Mutational analysis of a nanobody designed against Glutaredoxin-1

Target sequence, Glutaredoxin-1: MFVVIFGRPGCPYCVRAVELSEKLTEQRDGFKFKYVDIHAEGISKADLEKTVGKPVETVPQIFVDEVHVGGYTEFEQYVRSNNLLG

Starting nanobody, numbered sequentially along the chain: AVQLQASGGGFVQPGGSLRLSCAASGFTSRNYLIGWFRQAPGKEREFVSAIYILIDETYYADSVKGRFTISRDNSKNTVYLQMNSLRAEDTATYYCAAKGFFRGPASDPSNYDYWGQGTQVTVSS

Backbone model:
Amino acid sequence: MFVVIFGRPGCPYCVRAVELSEKLTEQRDGFKFKYVDIHAEGISKADLEKTVGKPVETVPQIFVDEVHVGGYTEFEQYVRSNNLLG
Amino acid sequence: AVQLQASGGGFVQPGGSLRLSCAASGFTSRNYLIGWFRQAPGKEREFVSAIYILIDETYYADSVKGRFTISRDNSKNTVYLQMNSLRAEDTATYYCAAKGFFRGPASDPSNYDYWGQGTQVTVSS
């Protein structure tokens, strides 16, 4: 399972998404994630909307195995609904 | 303008090796994927391998896993496909292509916006 988090500096929900992903890494063999700083990579709002496939107003934007899940709230719900932390 | 240039094809005996190159230019960010596809005469284009440039995540078709390795250089302007243990069924024209990050499956050629010219690989004794 592979998670990608698009975020920016000063984003509390991005920090929480990374913290949840770090917990998953500790508890699940074969789990990995990448954090992408959209400012450092020169990724505009328009670029992120193309990546997501719909209008985007907030970060983080989170993908699980190439599937867009949403922001932190949706990611947390995905983790619970799929019993990823036991 | 985005441009892709595939090269490195040739003739090789079964069990041999070739390395293909895809030189990429005209991209404004690293938010894209380079994929390799192949097409034998009378067949549809078939997914071979792909790499997401931004995150260095790689994918392989089952038919090439363990034999082919996709990689890129430090400048991230050239993607390589190392093809080992080549077989007759690997004979095809190989194409490199580019698409946006996570805009549909990497294995579906219809999701790719830019295509390079093909390079011929022939595996024959």
């Amino acid at each position: 399972m592979f998670v990608v988090i698009f975020g920016r500096p000063g984003c509390p929900y991005c920090v929480r998404a990374v913290e949840l992903s770090e917990k998953l890494t500790e508890q699940r063999d074969g789990f990995k994630f990448k954090y992408v700083d959209i400012h450092a990579e020169g990724i505009s709002k328009a670029d992120l909307e193309k990546t997501v496939g719909k209008p985007v107003e907030t970060v983080p934007q989170i993908f699980v195995d190439e599937v867009h899940v949403g922001g932190y709230t949706e990611f947390e719900q995905y983790v619970r609904s799929n019993n990823l932390l036991g | 303008a985005v441009q892709l240039q595939a090269s490195g094809g040739g003739f090789v005996q079964p069990g041999g090796s070739l390395r293909l190159s895809c030189a990429a230019s005209g991209f404004t960010s690293r938010n894209y994927l380079i994929g390799w596809f192949r097409q034998a005469p009378g067949k549809e284009r078939e997914f071979v391998s792909a790499i997401y440039i931004l995150i260095d995540e790689t994918y392989y078709a089952d038919s090439v896993k363990g034999r082919f390795t996709i990689s890129r250089d430090n400048s991230k302007n050239t993607v390589y496909l190392q093809m080992n243990s080549l077989r007759a069924e690997d004979t095809a024209t190989y194409y490199c292509a580019a698409k946006g990050f996570f805009r549909g499956p990497a294995s579906d050629p219809s999701n790719y916006d830019y295509w390079g010219q093909g390079t011929q690989v022939t595996v024959s004794s």

All structures and effects on binding described here are computed predictions, plausible estimates that have not been measured.

(1) The first mutant of the binder carries Phe101Tyr, Phe102Arg and Gly104Ser in CDR3, and it ranks worse than the starting design, the initial baseline. Originally, Phe101 rests against target Val4, Phe6 and Thr51, and Phe102 against target Val4, Phe63 and Glu66. The mutant cannot be placed reliably. Added polarity may suit this largely hydrophobic patch poorly, although the three effects cannot be separated.

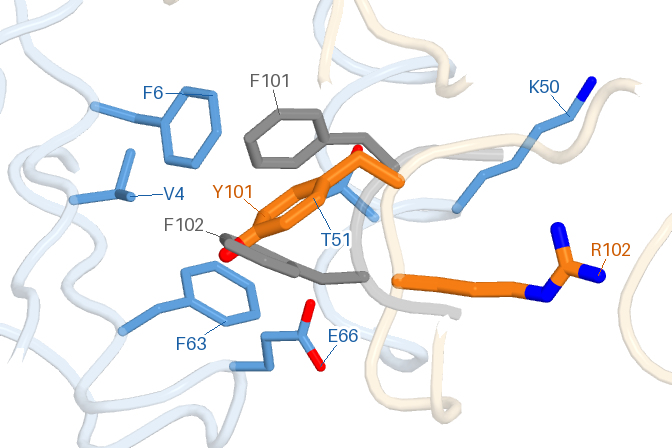
Phe101Tyr and Phe102Arg near target Val4, Phe6 and Phe63, with old side chains gray, new ones orange and target residues blue. In every panel, a dashed line is a polar contact in that particular model; the discussion ignores those that don't recur across predictions.

(2) With Leu54Ile and Phe102Thr, computed binding goes down sharply. In the baseline, Leu54 of CDR2 lies against target Val36 and Glu41, while Phe102 covers target Val4 and Phe63. No dependable pose emerges for the mutant, so the possibility that this design cannot compensate for the missing ring remains an inference.

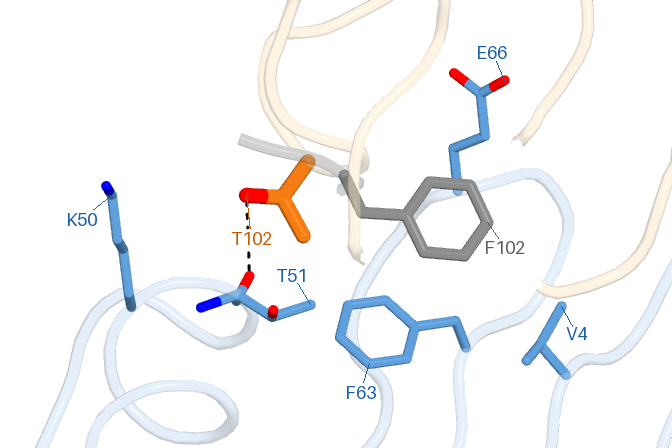
Phe102Thr beside target Val4, Phe63 and Glu66.

(3) Combining Leu54Ile, Glu57Arg and Arg103Gly leaves the ranking about the same, and the baseline is retained. Ile54 keeps the contacts of leucine. Position 57 stays on target Phe2 but exchanges a salt bridge with target Lys32 for one with Glu66, which may offset the charge reversal. Binder position 103 is marginal to the interface in both designs.

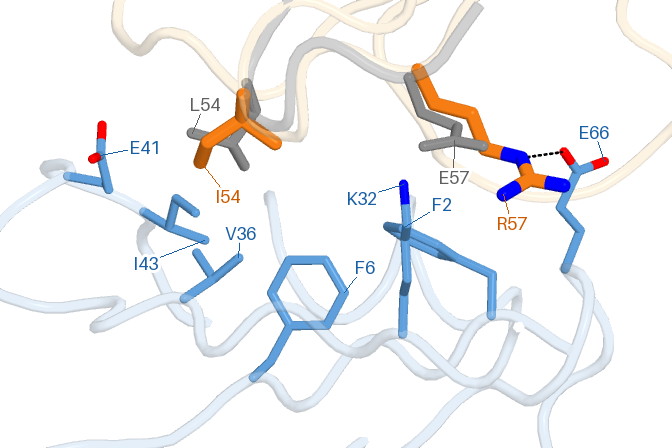
Leu54Ile and Glu57Arg with target Phe2, Lys32, Val36, Glu41 and Glu66.

(4) The CDR3 mutant Pro105Arg with Ala106Ser outperforms the baseline in silico and replaces it. Ala106 only grazes target Glu66, whereas Ser106 hydrogen-bonds to it through both backbone and side chain. Arg105 comes loosely alongside target Asp65, Glu66 and Val67, where proline has no stable contact. Binder Phe102 also leaves target Val4 for Phe6, Ile43 and Asp47. A small hydroxyl donor suits a carboxylate, but neither mutation is tested alone.

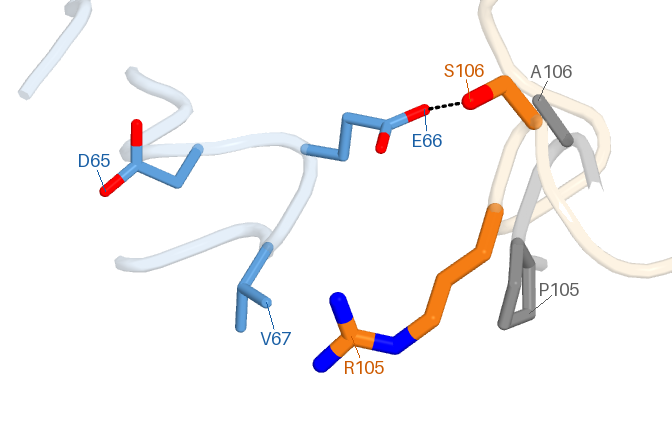
Pro105Arg and Ala106Ser beside target Asp65, Glu66 and Val67.

(5) Tyr59Asn with Arg105Leu is expected to give a weaker binder. The Tyr59 ring in CDR2 leans on target Glu66, which the shorter asparagine scarcely reaches, and Leu105 removes a positive charge near target Asp65 and Glu66. Binder Phe102 also loses target Ile43 and Asp47. Hydrogen bonds gained elsewhere apparently do not compensate.

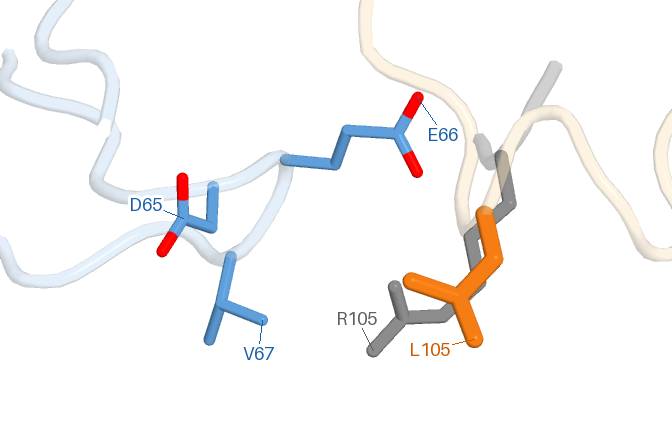
Arg105Leu near target Asp65, Glu66 and Val67.

(6) The mutant bearing Tyr52Trp and Ser106Lys ranks far worse. In the baseline, Tyr52 of CDR2 just brushes target Phe6, and Ser106 hydrogen-bonds to target Glu66. Lysine lacks the serine hydroxyl and tryptophan demands more room, but without a reliable model of the mutant complex, both explanations are tentative.

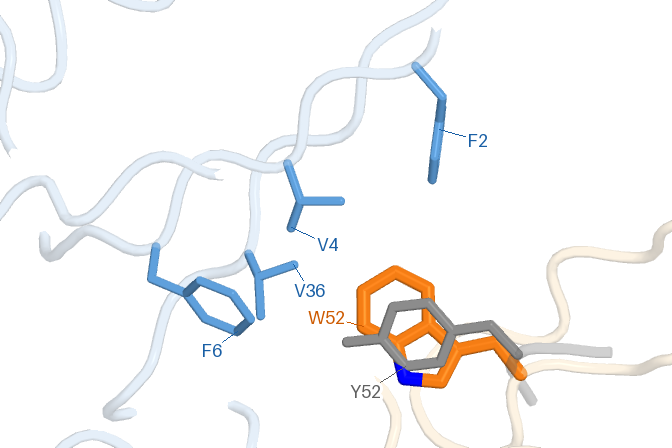
Tyr52Trp with target Phe2, Val4, Phe6 and Val36.

(7) Glu57Phe, Phe101Leu and Ser106Arg together are inferior by the score. Phe57 lies against target Phe2, Lys32 and Phe33 but cannot keep the salt bridge to Lys32. Leu101 largely gives up the packing of phenylalanine on target Val4, Phe6 and Phe63, and Arg106 replaces the hydrogen bonds to target Glu66 with a salt bridge. The whole binder also shifts, which further obscures the individual effects.

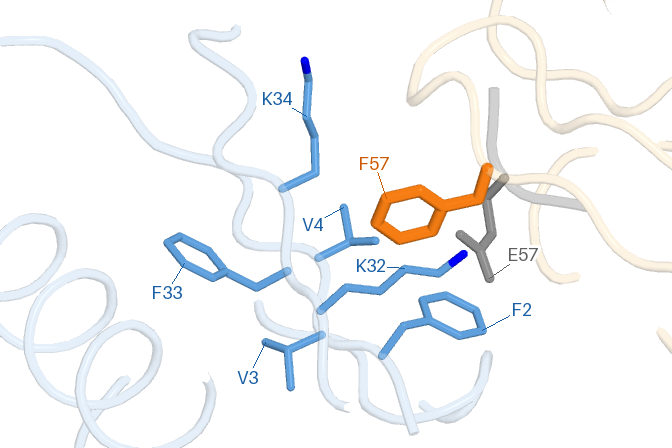
Glu57Phe beside target Phe2, Lys32 and Phe33.

(8) After Tyr52Ile, Tyr59His and Phe101Met, computed binding goes down. Neither Ile52 nor His59 engages the target consistently, so the packing of Tyr59 on target Glu66 disappears. Met101 retains target Phe6 but loses Val4 and Phe63, suggesting that a flexible chain covers this surface less well than a ring.

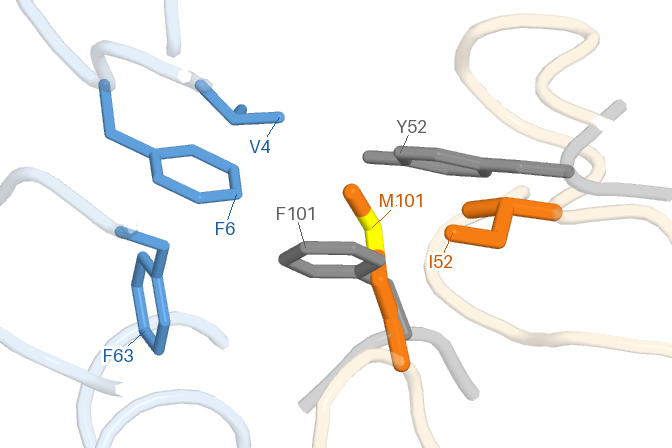
Phe101Met and Tyr52Ile near target Val4, Phe6 and Phe63.

(9) The pair Phe101Leu and Phe102Asn underperforms in silico. In this baseline, Phe102 nestles among target Phe6, Ile43, Asp47, Leu48, Thr51 and Phe63. Asn102 instead hydrogen-bonds to the backbone of target Lys50 and Thr51 and touches Gly53, while Leu101 trades target Val4 for Thr51. The polar contacts probably do not repay the lost hydrophobic burial when both rings are removed.

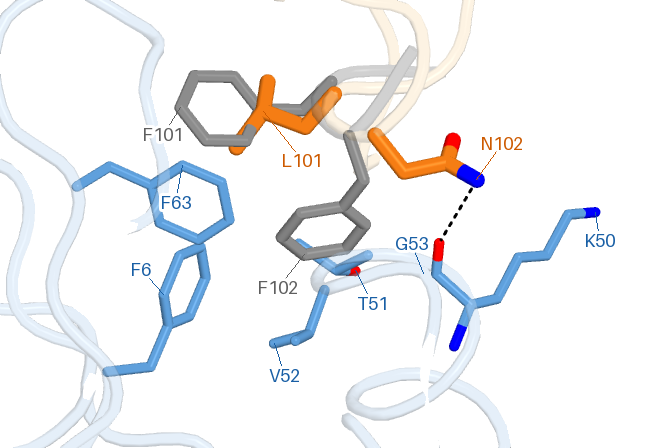
Phe102Asn and Phe101Leu near target Phe6, Lys50, Thr51 and Phe63, with the old binder superposed on the new pose.

(10) Arg30Tyr with Tyr59Arg ranks worse than the baseline. Arg30 in CDR1 forms a salt bridge with target Glu41, whereas the neutral tyrosine finds no lasting partner. Arg59 only skims target Phe2, Asp65 and Glu66, in place of a ring packed on Glu66. A positive charge near acidic residues thus does not guarantee a salt bridge.

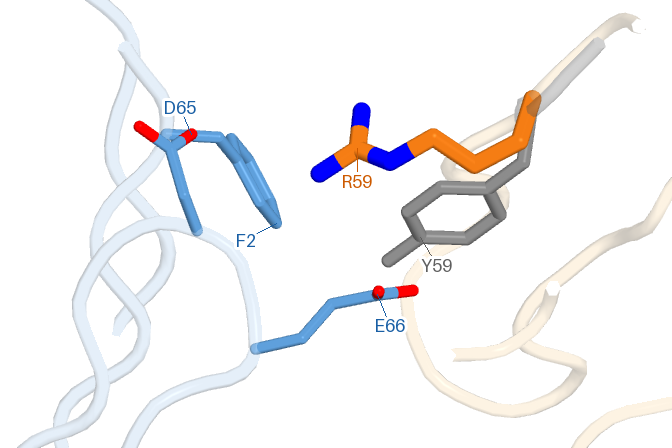
Tyr59Arg beside target Phe2, Asp65 and Glu66.

(11) The CDR2 mutant Ile55Tyr with Glu57Phe is expected to be a much weaker binder. Ile55 sits on target Phe2 and Lys34, while the larger tyrosine contacts Val4, Lys34 and Val36. Phe57 again touches target Phe2 and Lys32 without pairing with the lysine's charge. The extra bulk, the missing salt bridge or both could be responsible.

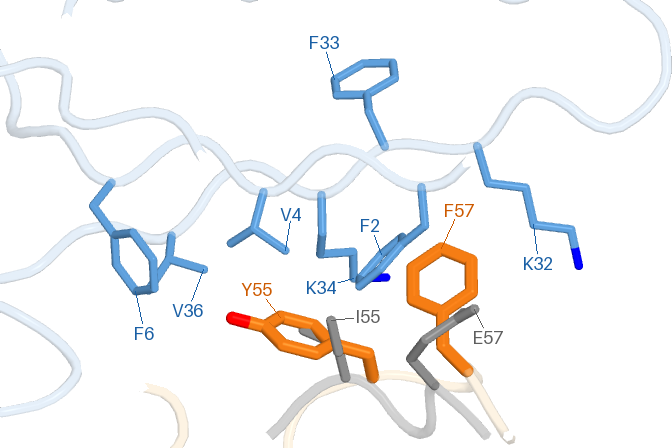
Ile55Tyr and Glu57Phe with target Phe2, Val4, Lys32, Lys34 and Val36.

(12) Introducing Phe102Glu and Arg105Ser sends computed binding down steeply. Glu102 contacts only target Lys50 and Thr51, leaving the hydrophobic site around Phe6, Leu48 and Phe63, where burying a carboxylate would presumably be costly. Ser105 keeps only a faint contact with target Glu66. Both mutations also make the loop more negative near acidic target residues.

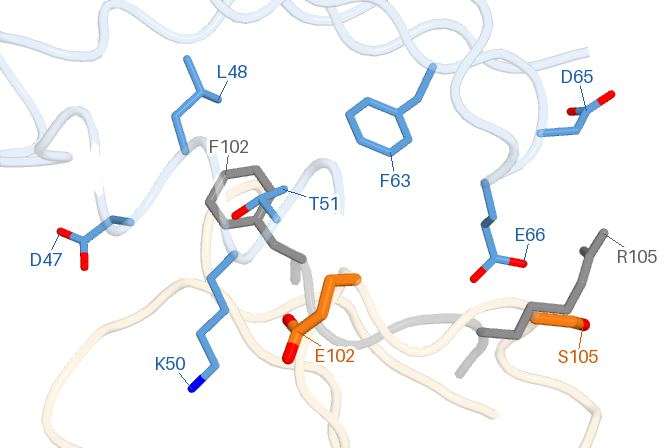
Phe102Glu and Arg105Ser near target Lys50, Thr51, Phe63 and Glu66.

(13) Ile55Val with Ser106Asp is far inferior by the score. Valine shortens a side chain that rests on target Phe2 and Lys34, and aspartate puts a negative charge where serine hydrogen-bonds to target Glu66. Repulsion between the carboxylates is a reasonable inference, although the mutant's placement is too uncertain to show it.

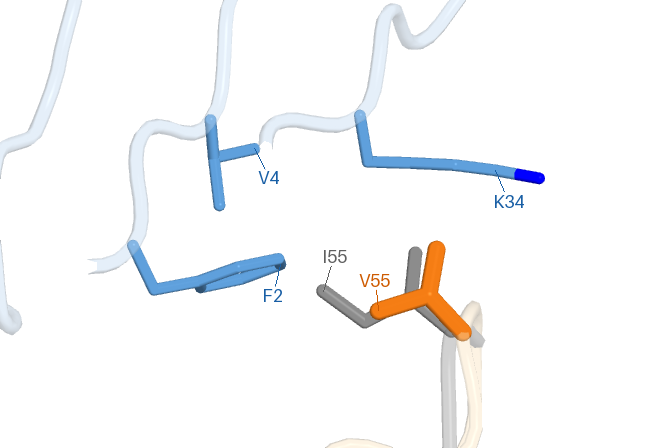
Ile55Val near target Phe2, Val4 and Lys34, with the mutant superposed on the earlier design's pose.

(14) The mutant with Ser29Asn, Ile55Val and Arg103Gly ranks better and becomes the baseline. Ser29 in CDR1 hardly reaches target Glu41, but the longer Asn29 hydrogen-bonds to target Asp47 and the backbone of Gly42, a plausible source of the gain. Val55 preserves the contacts of isoleucine, which points to aspartate as the likelier liability in mutant 13. Gly103 remains peripheral, while binder Phe101 moves from target Phe6 and Phe63 to Lys50 and Thr51, and binder Asn31 regains a hydrogen bond to Thr51.

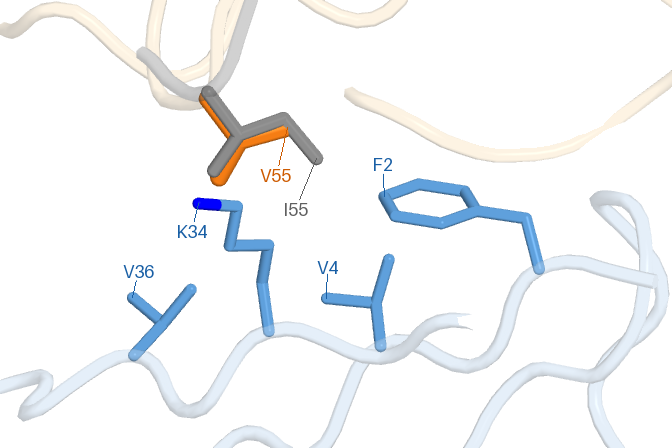
Ile55Val beside target Phe2, Val4, Lys34 and Val36.

(15) On this baseline, Leu54Ile with Glu57Arg underperforms in silico. Ile54 still meets target Val36 and Glu41. Arg57 stays on target Phe2 and loses the salt bridge to Lys32, this time without forming one to Glu66. That missing replacement may explain the difference from mutant 3.

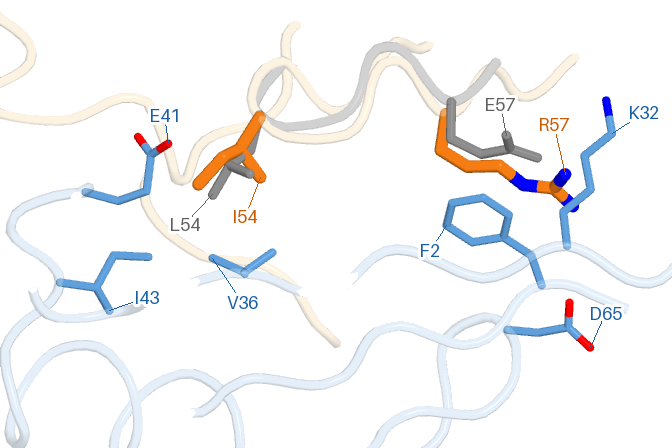
Leu54Ile and Glu57Arg with target Phe2, Lys32, Val36 and Glu41.

(16) Leu54Ile paired with Arg105Pro is expected to bind more weakly. Position 54 keeps its partners, and Pro105 actually sits closer against target Glu66 than arginine does, so the local contacts do not explain the result. The rigid proline may reshape CDR3, since binder Phe102 loses target Val4 and Phe6, and binder Phe101 moves from target Lys50 to Phe63 and Glu66.

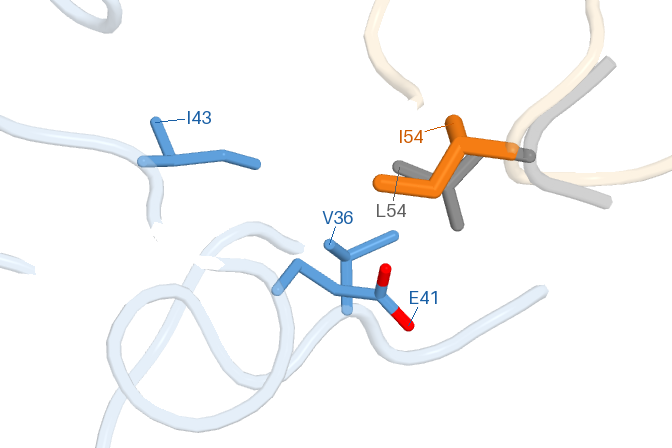
Leu54Ile near target Val36, Glu41 and Ile43.

(17) With Phe101Arg and Arg105His, the design ranks worse. Arg101 lies along target Lys50 and Thr51 just as phenylalanine does, and His105, like arginine, only brushes target Glu66. The unchanged contacts offer no explanation, although a positive charge next to target Lys50 may be unfavorable.

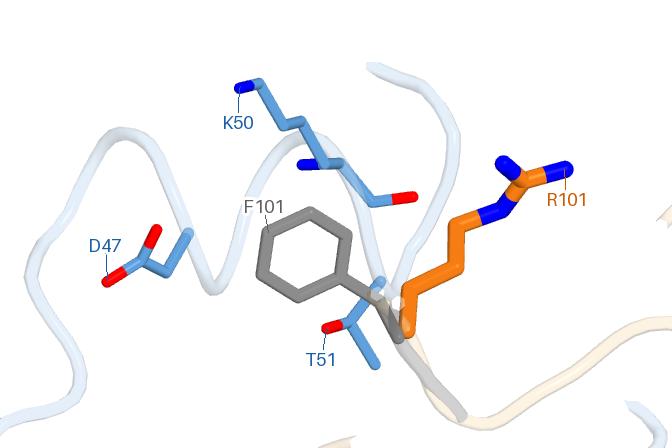
Phe101Arg beside target Asp47, Lys50 and Thr51.

(18) Asn29Phe and Val55Ile together lower computed binding greatly. Phe29 cannot reproduce the amide's hydrogen bonds to target Gly42 and Asp47 and makes no persistent contact. Ile55 holds target Phe2 but no longer Lys34. Because earlier baselines accommodate isoleucine, position 29 seems the more probable cause.

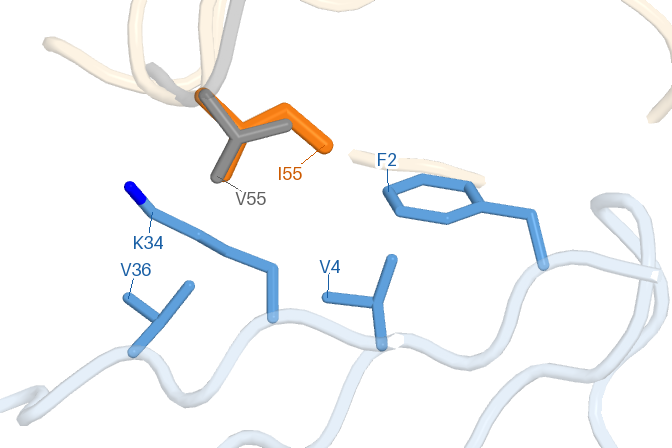
Val55Ile with target Phe2, Val4, Lys34 and Val36.

(19) The CDR3 mutant Lys99Val with Phe102Thr is superior by the score and is carried forward. Position 99 has no stable target contact before or after, and Thr102 makes only glancing contacts where phenylalanine covers target Val4, Phe6, Phe63 and Glu66. The gain therefore appears indirect. Binder Asn31 reaches target Phe6, binder Tyr52 packs against and hydrogen-bonds to target Glu66, and binder Phe101 now occupies the hydrophobic patch, although binder Asn29 loses its bond to target Gly42. The contrast with mutant 2 suggests that the effect of Phe102Thr depends on the surrounding sequence.

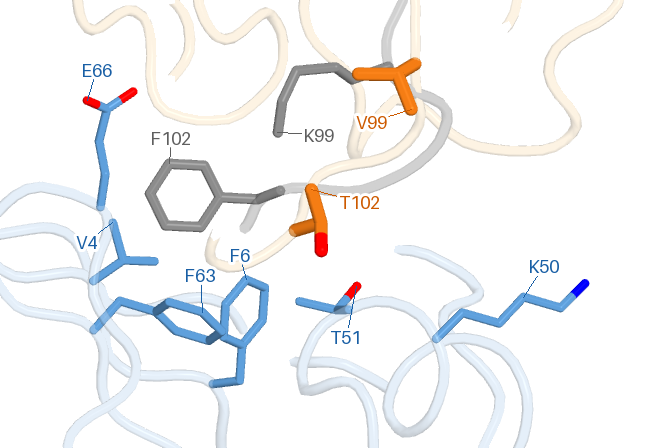
Phe102Thr and Lys99Val near target Val4, Phe6, Thr51, Phe63 and Glu66.

Mutant 19 is the best design overall, ranking far better than the start, with a confidently predicted interface. It accumulates Ser29Asn, Ile55Val, Lys99Val, Phe102Thr, Arg103Gly, Pro105Arg and Ala106Ser.

Final sequence: AVQLQASGGGFVQPGGSLRLSCAASGFTNRNYLIGWFRQAPGKEREFVSAIYILVDETYYADSVKGRFTISRDNSKNTVYLQMNSLRAEDTATYYCAAVGFTGGRSSDPSNYDYWGQGTQVTVSS

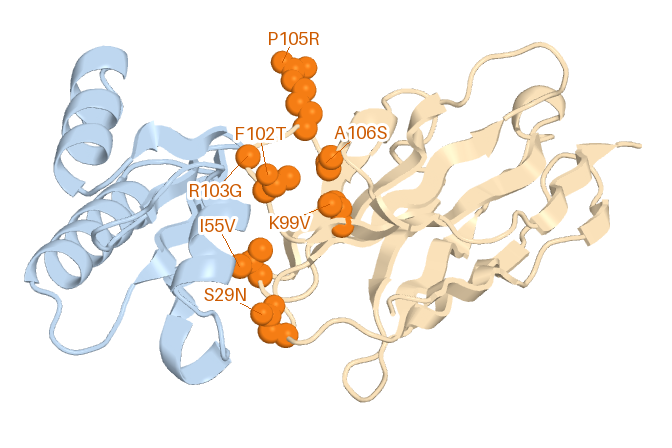
The final complex, with the target pale blue, the binder pale orange and side chains that differ from the start as orange spheres.

The predictions favor a binder that covers the hydrophobic strand residues Val4, Phe6 and Phe63 of the target with an aromatic ring from CDR3. Phe101 supplies it in the final design, where position 102 can be a threonine and Gly103 pairs its backbone with that of target Thr51. In CDR2, they favor modest aliphatic side chains, with Leu54 on target Val36 and Glu41, and Val55 on target Phe2, Val4 and Lys34.

Around this core, the predictions favor matched polar partners: binder Asn29 with target Asp47, binder Arg30 with target Glu41, binder Asn31 with target Thr51, and binder Glu57 with target Lys32. Target Glu66 is best served by a small hydrogen-bond donor, binder Ser106, supported by Tyr52 and Tyr59. They disfavor binders with charged residues at 101, 102 or 106, aromatic rings at 29, 30, 55 or 57, or replacements for Tyr52, Tyr59, Phe101 or Arg105. Because every mutant combines mutations, these preferences are inferred from combinations and may change with the rest of the binder.